A three-helix minibinder against a double zinc ribbon protein

A tryptophan sits in a loop at this site on the double zinc ribbon domain-containing protein of Thioflexithrix psekupsensis, in the company of a helical phenylalanine, an arginine and a pair of leucines. The binder is an 86-residue miniprotein. All the structures and binding effects here are computed, and experiments would be needed to confirm them.

Target sequence: MRLQQSCFLCHRLGKQAICRDCLLELPWKTESCERCGVSFVSPHQRVCYECRTWPPAFRHTYALFDYAYPITNLLHSAKYGGQLAVLNLLAELMACHLNPKQLPELFVPVPMHAQDLRHRGYNQALELARGLARRLQRPVDITGVFCTRHKQTQARLSFVERQENVRGLFALQHPARWKAVEHAAIVDDVVTTGSTVGELTQVLLAAGVKQVDVWCCARRQGLLRE

Starting binder: PSEEEIEEMFKQLLKNIDELIKEVKKQIKKAKKKGNKEIAKKLELLLKKLKKLRKMAKKGGKYDIEYLEEVFDKLIGVFIPTLAEQ

Modelled complex:
């Protein structure tokens, strides 16, 4: 039984965390590239020009929203306001409205470096993955992937040094156990350029995972798109 | 970070973009000399994106430096595998 609650977006009382009027106004992603999830419409192609030119390692990207108002505000509230209820709501929306070709065997949240976790107190990607896994009855990897380095300002690094800094970002606990995983889905709240999820994908594939998909709440279109 | 620190980050990003542009131009010439037309075409597209990123970085604080650095890292990440296709 649900009590009256305030809509997260408009604050009117109702029985849902986001009222029907606000749900209709969310920036729901419609036509998108099957590989990278950016907005893309073509009568003849399911994969955008960039992904055909430089194919990502991950197979499919499932994004619920464009990275636009009011999803940006909801994600900001979760990130800096400590509002785990927002993450639970977003996980519910993702579980209800994403239409993947196949469910993964395992959700893999993008790990957060221990320093950042101590500062923020929780990992948004993990909380989204937990919410998805509960609703879809799938396991979540909690301890099998970790950051090996703290993300830092890269302003003074050469492009060679920057490549090396990204390539060593993730490592696996017990790498041999990943050979048994056929299909994993990386979970993150926002995919901006895809570089981070791409690097994690490479690590998983190298360990023997056969297919890696990406599930995210919002996908940023990118500044360099034509 | 202070305004001075952010300005220095943009200056360093611009230096790194120019270095990559120089290397991409070199590799375009190499690919054309070898007759690798498809590789040369991919690298020319990359060069266009680098030049656009450079223009954005020259505008400085109009753009989020952390996001521009992510974009630059993505462009590095497509450059290396494109060379491996040769």
């Amino acid at each position: 039984m649900r009590l009256q609650q305030s809509c997260f977006l408009c604050h009117r009382l109702g029985k849902q965390a986001i009222c029907r009027d606000c749900l209709l106004e969310l920036p729901w992603k419609t036509e998108s590239c099957e590989r990278c999830g950016v907005s893309f419409v073509s009568p003849h192609q399911r994969v955008c020009y960039e992904c055909r030119t430089w194919p990502p390692a991950f197979r499919h990207t499932y994004a619920l929203f464009d990275y636009a108002y009011p999803i940006t505000n909801l994600l900001h509230s979760a990130k800096y306001g400590g509002q785990l209820a927002v993450l639970n709501l977003l996980a519910e929306l993702m579980a209800c409205h994403l239409n993947p070709k196949q469910l993964p065997e395992l959700f893999v949240p993008v790990p957060m470096h221990a320093q950042d976790l101590r500062h923020r107190g929780y990992n948004q990607a993990l909380e989204l993955a937990r919410g998805l896994a509960r609703r879809l009855q799938r396991p979540v990897d909690i301890t099998g992937v970790f950051c090996t380095r703290h993300k830092q300002t890269q302003a003074r690094l050469s492009f060679v040094e920057r490549q090396e800094n990204v390539r060593g970002l993730f490592a696996l606990q017990h790498p041999a156990r990943w050979k048994a995983v056929e299909h994993a889905a990386i979970v993150d709240d926002v995919v901006t350029t895809g570089s981070t999820v791409g690097e994690l994908t490479q690590v998983l594939l190298a360990a023997g995972v056969k297919q890696v998909d990406v599930w995210c709440c919002a996908r940023r279109q990118g500044l360099l798109r034509e | 970070p202070s305004e001075e620190e952010i300005e220095e980050m943009f200056k360093q990003l611009l230096k790194n973009i120019d270095e990559l542009i120089k290397e991409v131009k070199k590799q375009i010439k190499k690919a054309k000399k070898k007759g690798n037309k498809e590789i040369a075409k991919k690298l020319e597209l990359l060069l266009k994106k680098l030049k656009k990123l450079r223009k954005m970085a020259k505008k400085g604080g109009k753009y989020d430096i952390e996001y521009l650095e992510e974009v630059f890292d993505k462009l590095i990440g497509v450059f290396i595998p494109t060379l491996a296709e040769q």

At the start, the binder's first helix runs past target A155 and F159, its second covers target W54 and L224, and its third reaches target R162, T192 and T193. Mutations are always in the binder, and each design is built from and compared with the best design so far.

The first design, E69->Y + L75->V + G77->Y, is predicted to reduce affinity. Glutamate 69 hydrogen-bonds to the backbone of target A155, whereas tyrosine merely leans on target R162. The other two new side chains only graze the target. Lost hydrogen bonding may contribute, though no single mutation can be blamed.

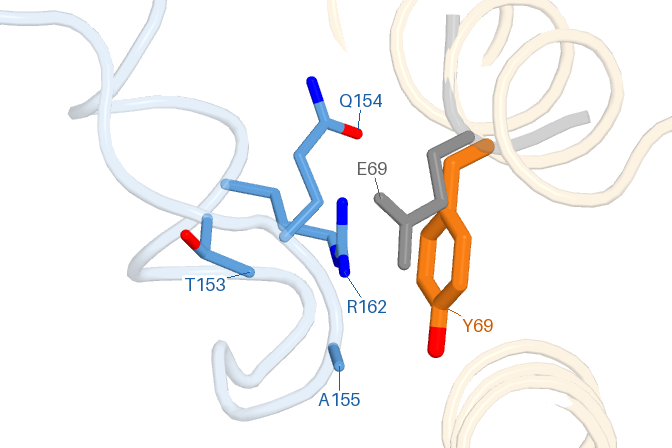
E69->Y beside target T153, A155 and R162, with the old side chain gray, the new one orange and target residues blue. Here and below, any dashes link polar atoms that lie close in one sampled model; the discussion ignores those that don't recur across predictions.

With K42->Q, the binder may well bind less avidly, by the prediction. Glutamine still rests against target T53 but lacks the lysine's hydrogen bond to its backbone, and binder T82 loses its bond to target W54. Those losses plausibly account for the drop.

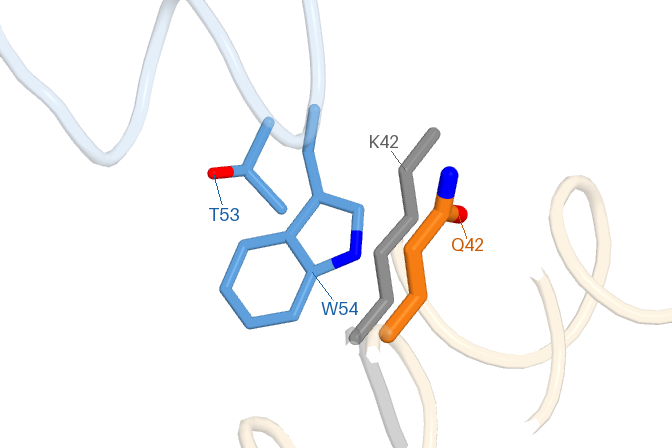
K42->Q with target T53 and W54.

Owing to K41->Y + I76->D + V78->M, the modelled complex weakens. The tyrosine hydrogen-bonds to target Y49, and the methionine touches target E50 and W54. Aspartate 76 pairs with target R162 but gives up isoleucine's contact with target F159, while binder L20 and L46 lose their aromatic partners. Polar gains apparently do not repay the lost nonpolar packing.

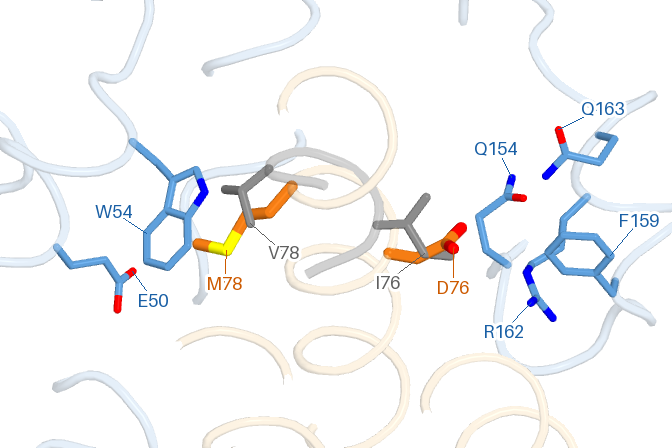
I76->D and V78->M among target E50, W54, F159, R162 and Q163.

The L46->F + K49->A + K74->R variant is predicted to be far less able to bind. Positions 46 and 74 still touch target W54 and T193 respectively, but the arginine lacks lysine's hydrogen bond to the T193 backbone. Alanine 49 reaches only target L224, abandoning target E50 and W54. It may be too small, although the three effects cannot be separated.

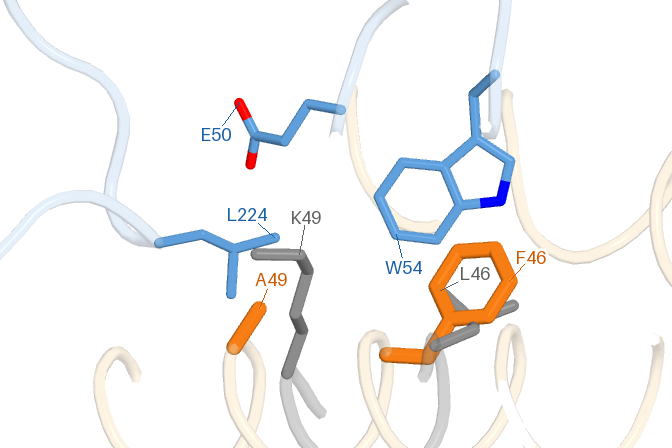
K49->A and L46->F near target E50, W54 and L224.

So here's the deal with L13->F + E70->L + K74->S: predicted binding is about the same. Position 13 makes no lasting target contact either way. The hydrogen bonds from position 70 to target T192 and from 74 to target T193 both disappear, so they seem dispensable here. The starting design remains the best so far.

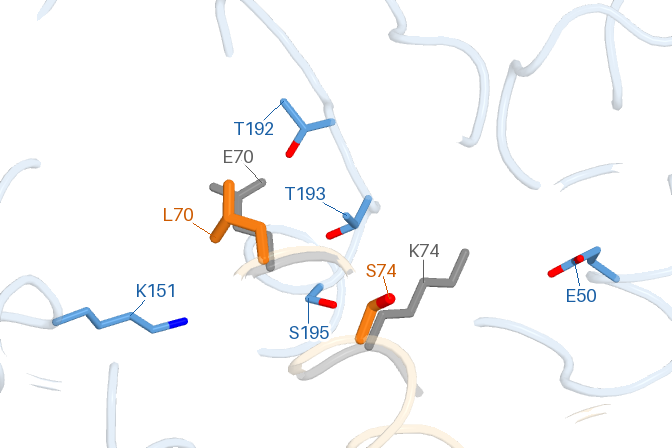
K74->S and E70->L around target T192, T193 and S195.

K49->V comes out as affinity-enhancing in the prediction. The lysine's salt bridge to target E50 and hydrogen bond to the target L224 backbone go, and valine settles against target W54 and L224. Binder K42 also gains contact with that tryptophan. A compact, branched hydrocarbon probably suits these greasy neighbours better than a long charged chain. This becomes the best design so far, and V49 is carried forward.

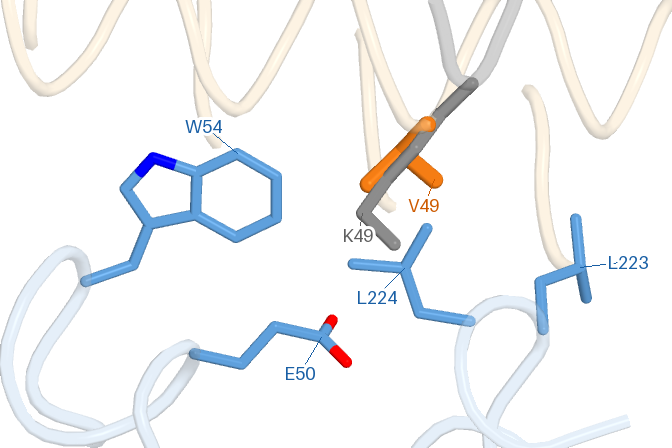
K49->V among target E50, W54, L223 and L224.

With E23->H, the binder is expected to bind much as before. Histidine reaches target F159, where glutamate had no stable contact, but binder F72 loses touch with the same ring. One contact seems to replace another, and the mutation is not kept.

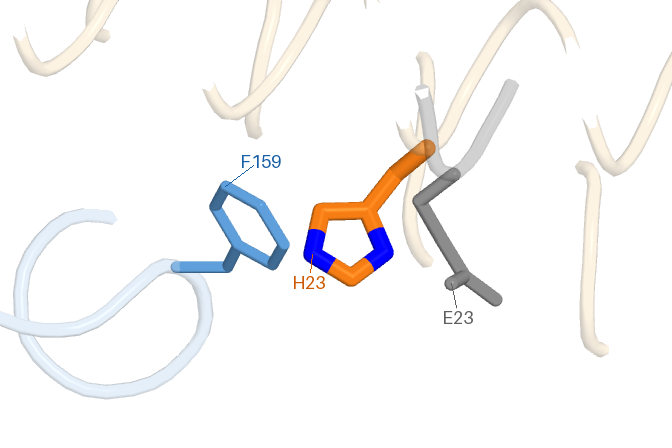
E23->H beside target F159.

Owing to L45->N + K48->R + V71->L, the modelled complex weakens greatly. Leucine 45 lies across target Y49, E50, T53 and W54, whereas asparagine only skims this patch. Arginine 48 leaves target L224, and position 71 swaps target L223 for L224. With binder L46 also coming off the tryptophan, loss of cover over the aromatic patch is a likely cause.

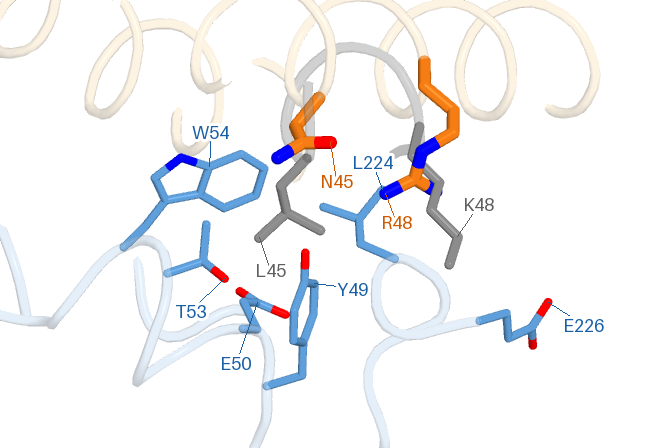
L45->N and K48->R with target Y49, T53, W54, L224 and E226.

The E19->F + D73->E + G77->E variant is computed to be less able to bind. Phenylalanine 19 meets target F159, glutamate 73 preserves the salt bridge to target R162, and glutamate 77 hydrogen-bonds to target S195. These contacts look favourable and do not explain the decline.

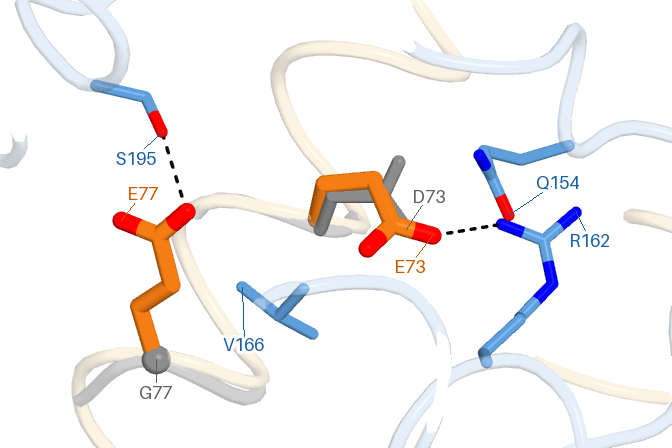
D73->E and G77->E near target R162, V166 and S195.

As for L46->F + E70->D + F72->Y, predicted binding is about the same. Aspartate 70 keeps the hydrogen bonds to target T192 and T193 and adds a salt bridge to target K151. Tyrosine 72 trades packing for hydrogen bonds to the target backbone at L157 and F159, while phenylalanine 46 only brushes target W54. Gains and losses may cancel, and the K49->V design stays in front.

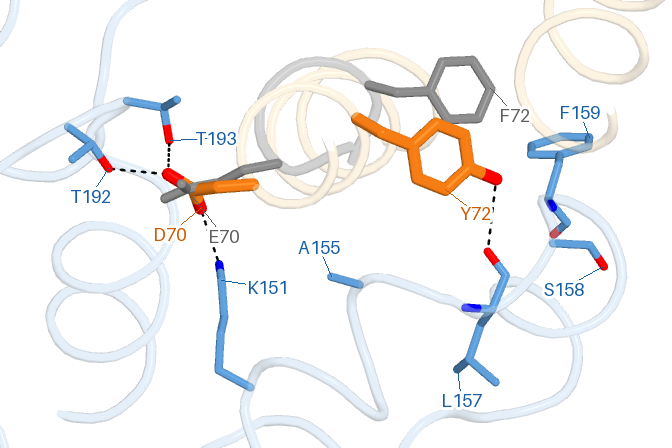
E70->D and F72->Y with target K151, L157, F159, T192 and T193.

The prediction for K41->L + K42->R + Y67->R is reduced affinity. Leucine 41 loses target Y49, while arginine 42 keeps the lysine's contacts. Arginine 67 gains a hydrogen bond to the target Q221 backbone, but puts a positive charge near target R220, where tyrosine lay uncharged. Repulsion is a reasonable suspect.

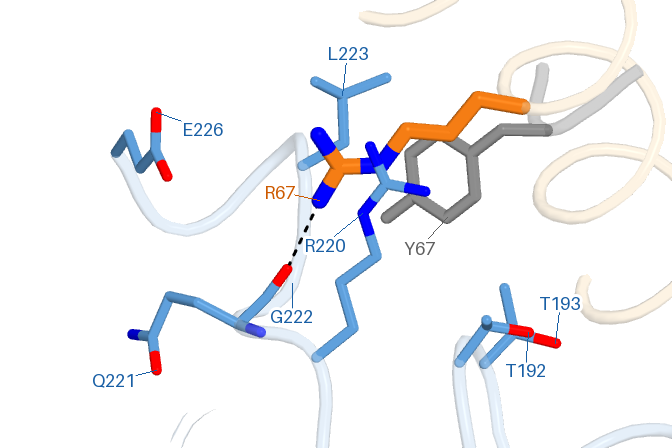
Y67->R near target T192, R220, Q221 and L223.

With K41->E, the model suggests binding just as before. Lysine's packing against target Y49 becomes a hydrogen bond from glutamate. The position evidently tolerates either charge, and the lysine stays.

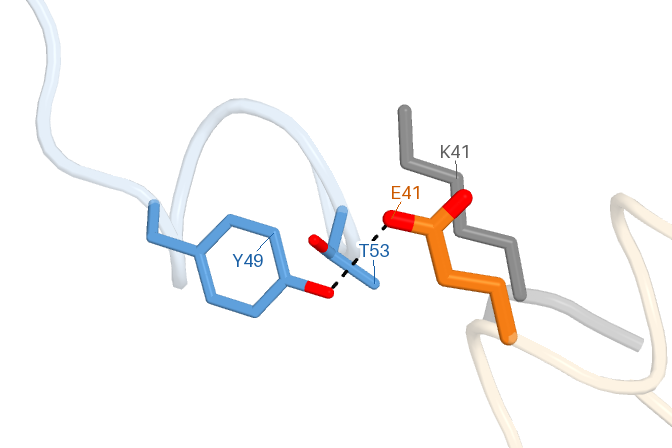
K41->E beside target Y49 and T53.

Owing to E5->K + E69->D + K74->L, the predicted complex weakens. Lysine 5 hardly reaches target R156. Aspartate 69 keeps the salt bridge to target R162 and adds hydrogen bonds along the target's T153 to A155 loop. Leucine 74 leaves target T193 for S195, and binder E70 and V71 lose their holds on target T192 and L223. Loosening along this part of the third helix may outweigh the new bonds.

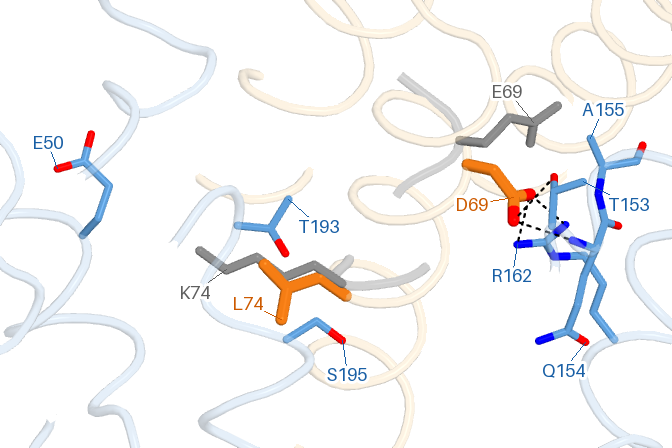
E69->D and K74->L with target T153, A155, R162, T193 and S195.

The K42->Q + L45->Y + V78->I variant is predicted to be better able to bind. Tyrosine 45 keeps target Y49, E50 and W54 covered, extends to target L224 and hydrogen-bonds to E50. Glutamine 42 and isoleucine 78 both touch the tryptophan, and binder T82 hydrogen-bonds to it. Binder V49 shifts from there toward target L223, and binder K74 pairs with target E50. The tyrosine is a tempting explanation, especially as K42->Q alone fared worse on the starting design, but nothing isolates it. All three mutations are carried forward in the new best design so far.

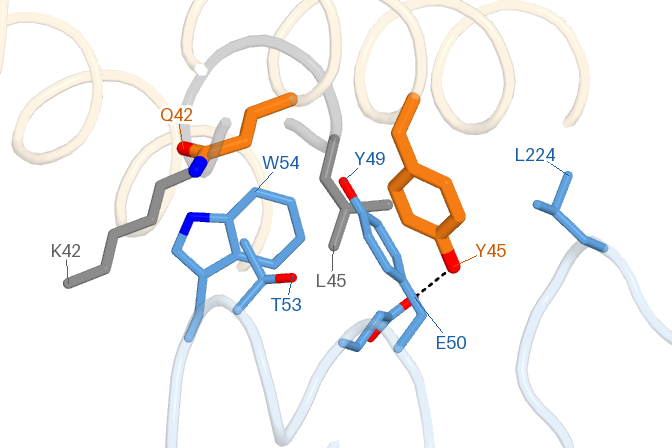
L45->Y and K42->Q among target Y49, E50, T53, W54 and L224.

Here's how E69->L fares: computed binding is about the same. Leucine gives up the salt bridge to target R162 and rests against target T153 and A155. That charge pair seems replaceable, perhaps because binder D73 also serves the arginine. The glutamate is retained.

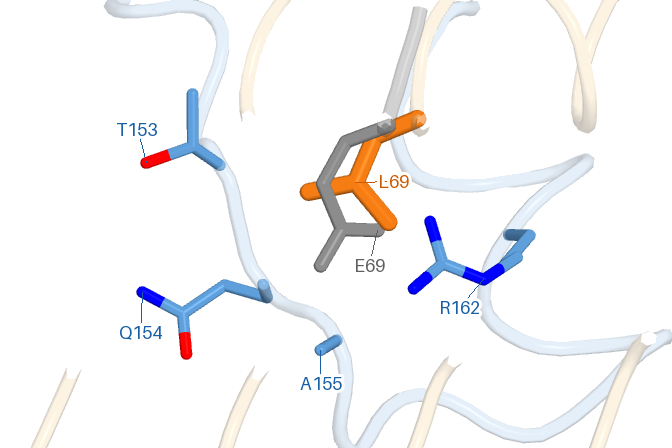
E69->L with target T153, A155 and R162.

V49->D + E70->H + D73->G is predicted to reduce affinity severely. No reliable bound arrangement emerges, so the new contacts are unknown. The mutations put a charge where valine met target L223 and L224, and remove the acids that paired with target K151 and R162. Glycine may also destabilise the helix, and any of these could contribute.

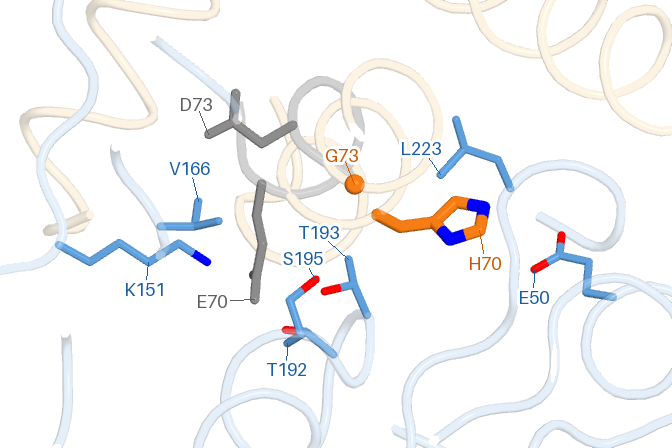
E70->H and D73->G, laid onto the earlier design's pose, near target K151, T192, T193 and R162.

The best design overall carries K42->Q + L45->Y + K49->V + V78->I. It is predicted to bind better than the start, with a confidently modelled interface.

Final binder: PSEEEIEEMFKQLLKNIDELIKEVKKQIKKAKKKGNKEIAKQLEYLLKVLKKLRKMAKKGGKYDIEYLEEVFDKLIGIFIPTLAEQ

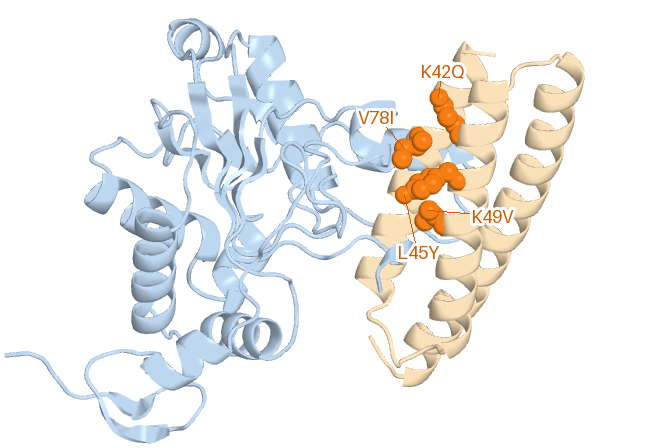
The final complex, target pale blue and binder pale orange, with side chains that differ from the start as orange spheres.

The predictions favor, above all, nonpolar cover from target Y49 and W54 across to L223 and L224. In the binder, that means a large residue such as tyrosine at 45, valine at 49, and aliphatic side chains at 46 and 78. Binder L20 and I76 cover target F159, and an uncharged Y67 lies against target R220 and L223. On the polar side, binder D73 pairs with target R162, E70 with target K151 and the nearby threonines, and K74 with target E50, though positions 70 and 74 tolerated replacement in one design. Positions 23, 41 and 69 each accept a single substitution with little predicted effect.

The poorer designs, mostly with several mutations at once, caution against small polar or acidic residues at binder positions 45, 49 and 76, alanine at 49, a positive charge at 67, and removing the acids at 70 and 73 together. Extra hydrogen bonds and salt bridges do not by themselves promise better predicted binding, particularly when nonpolar packing is given up to make them.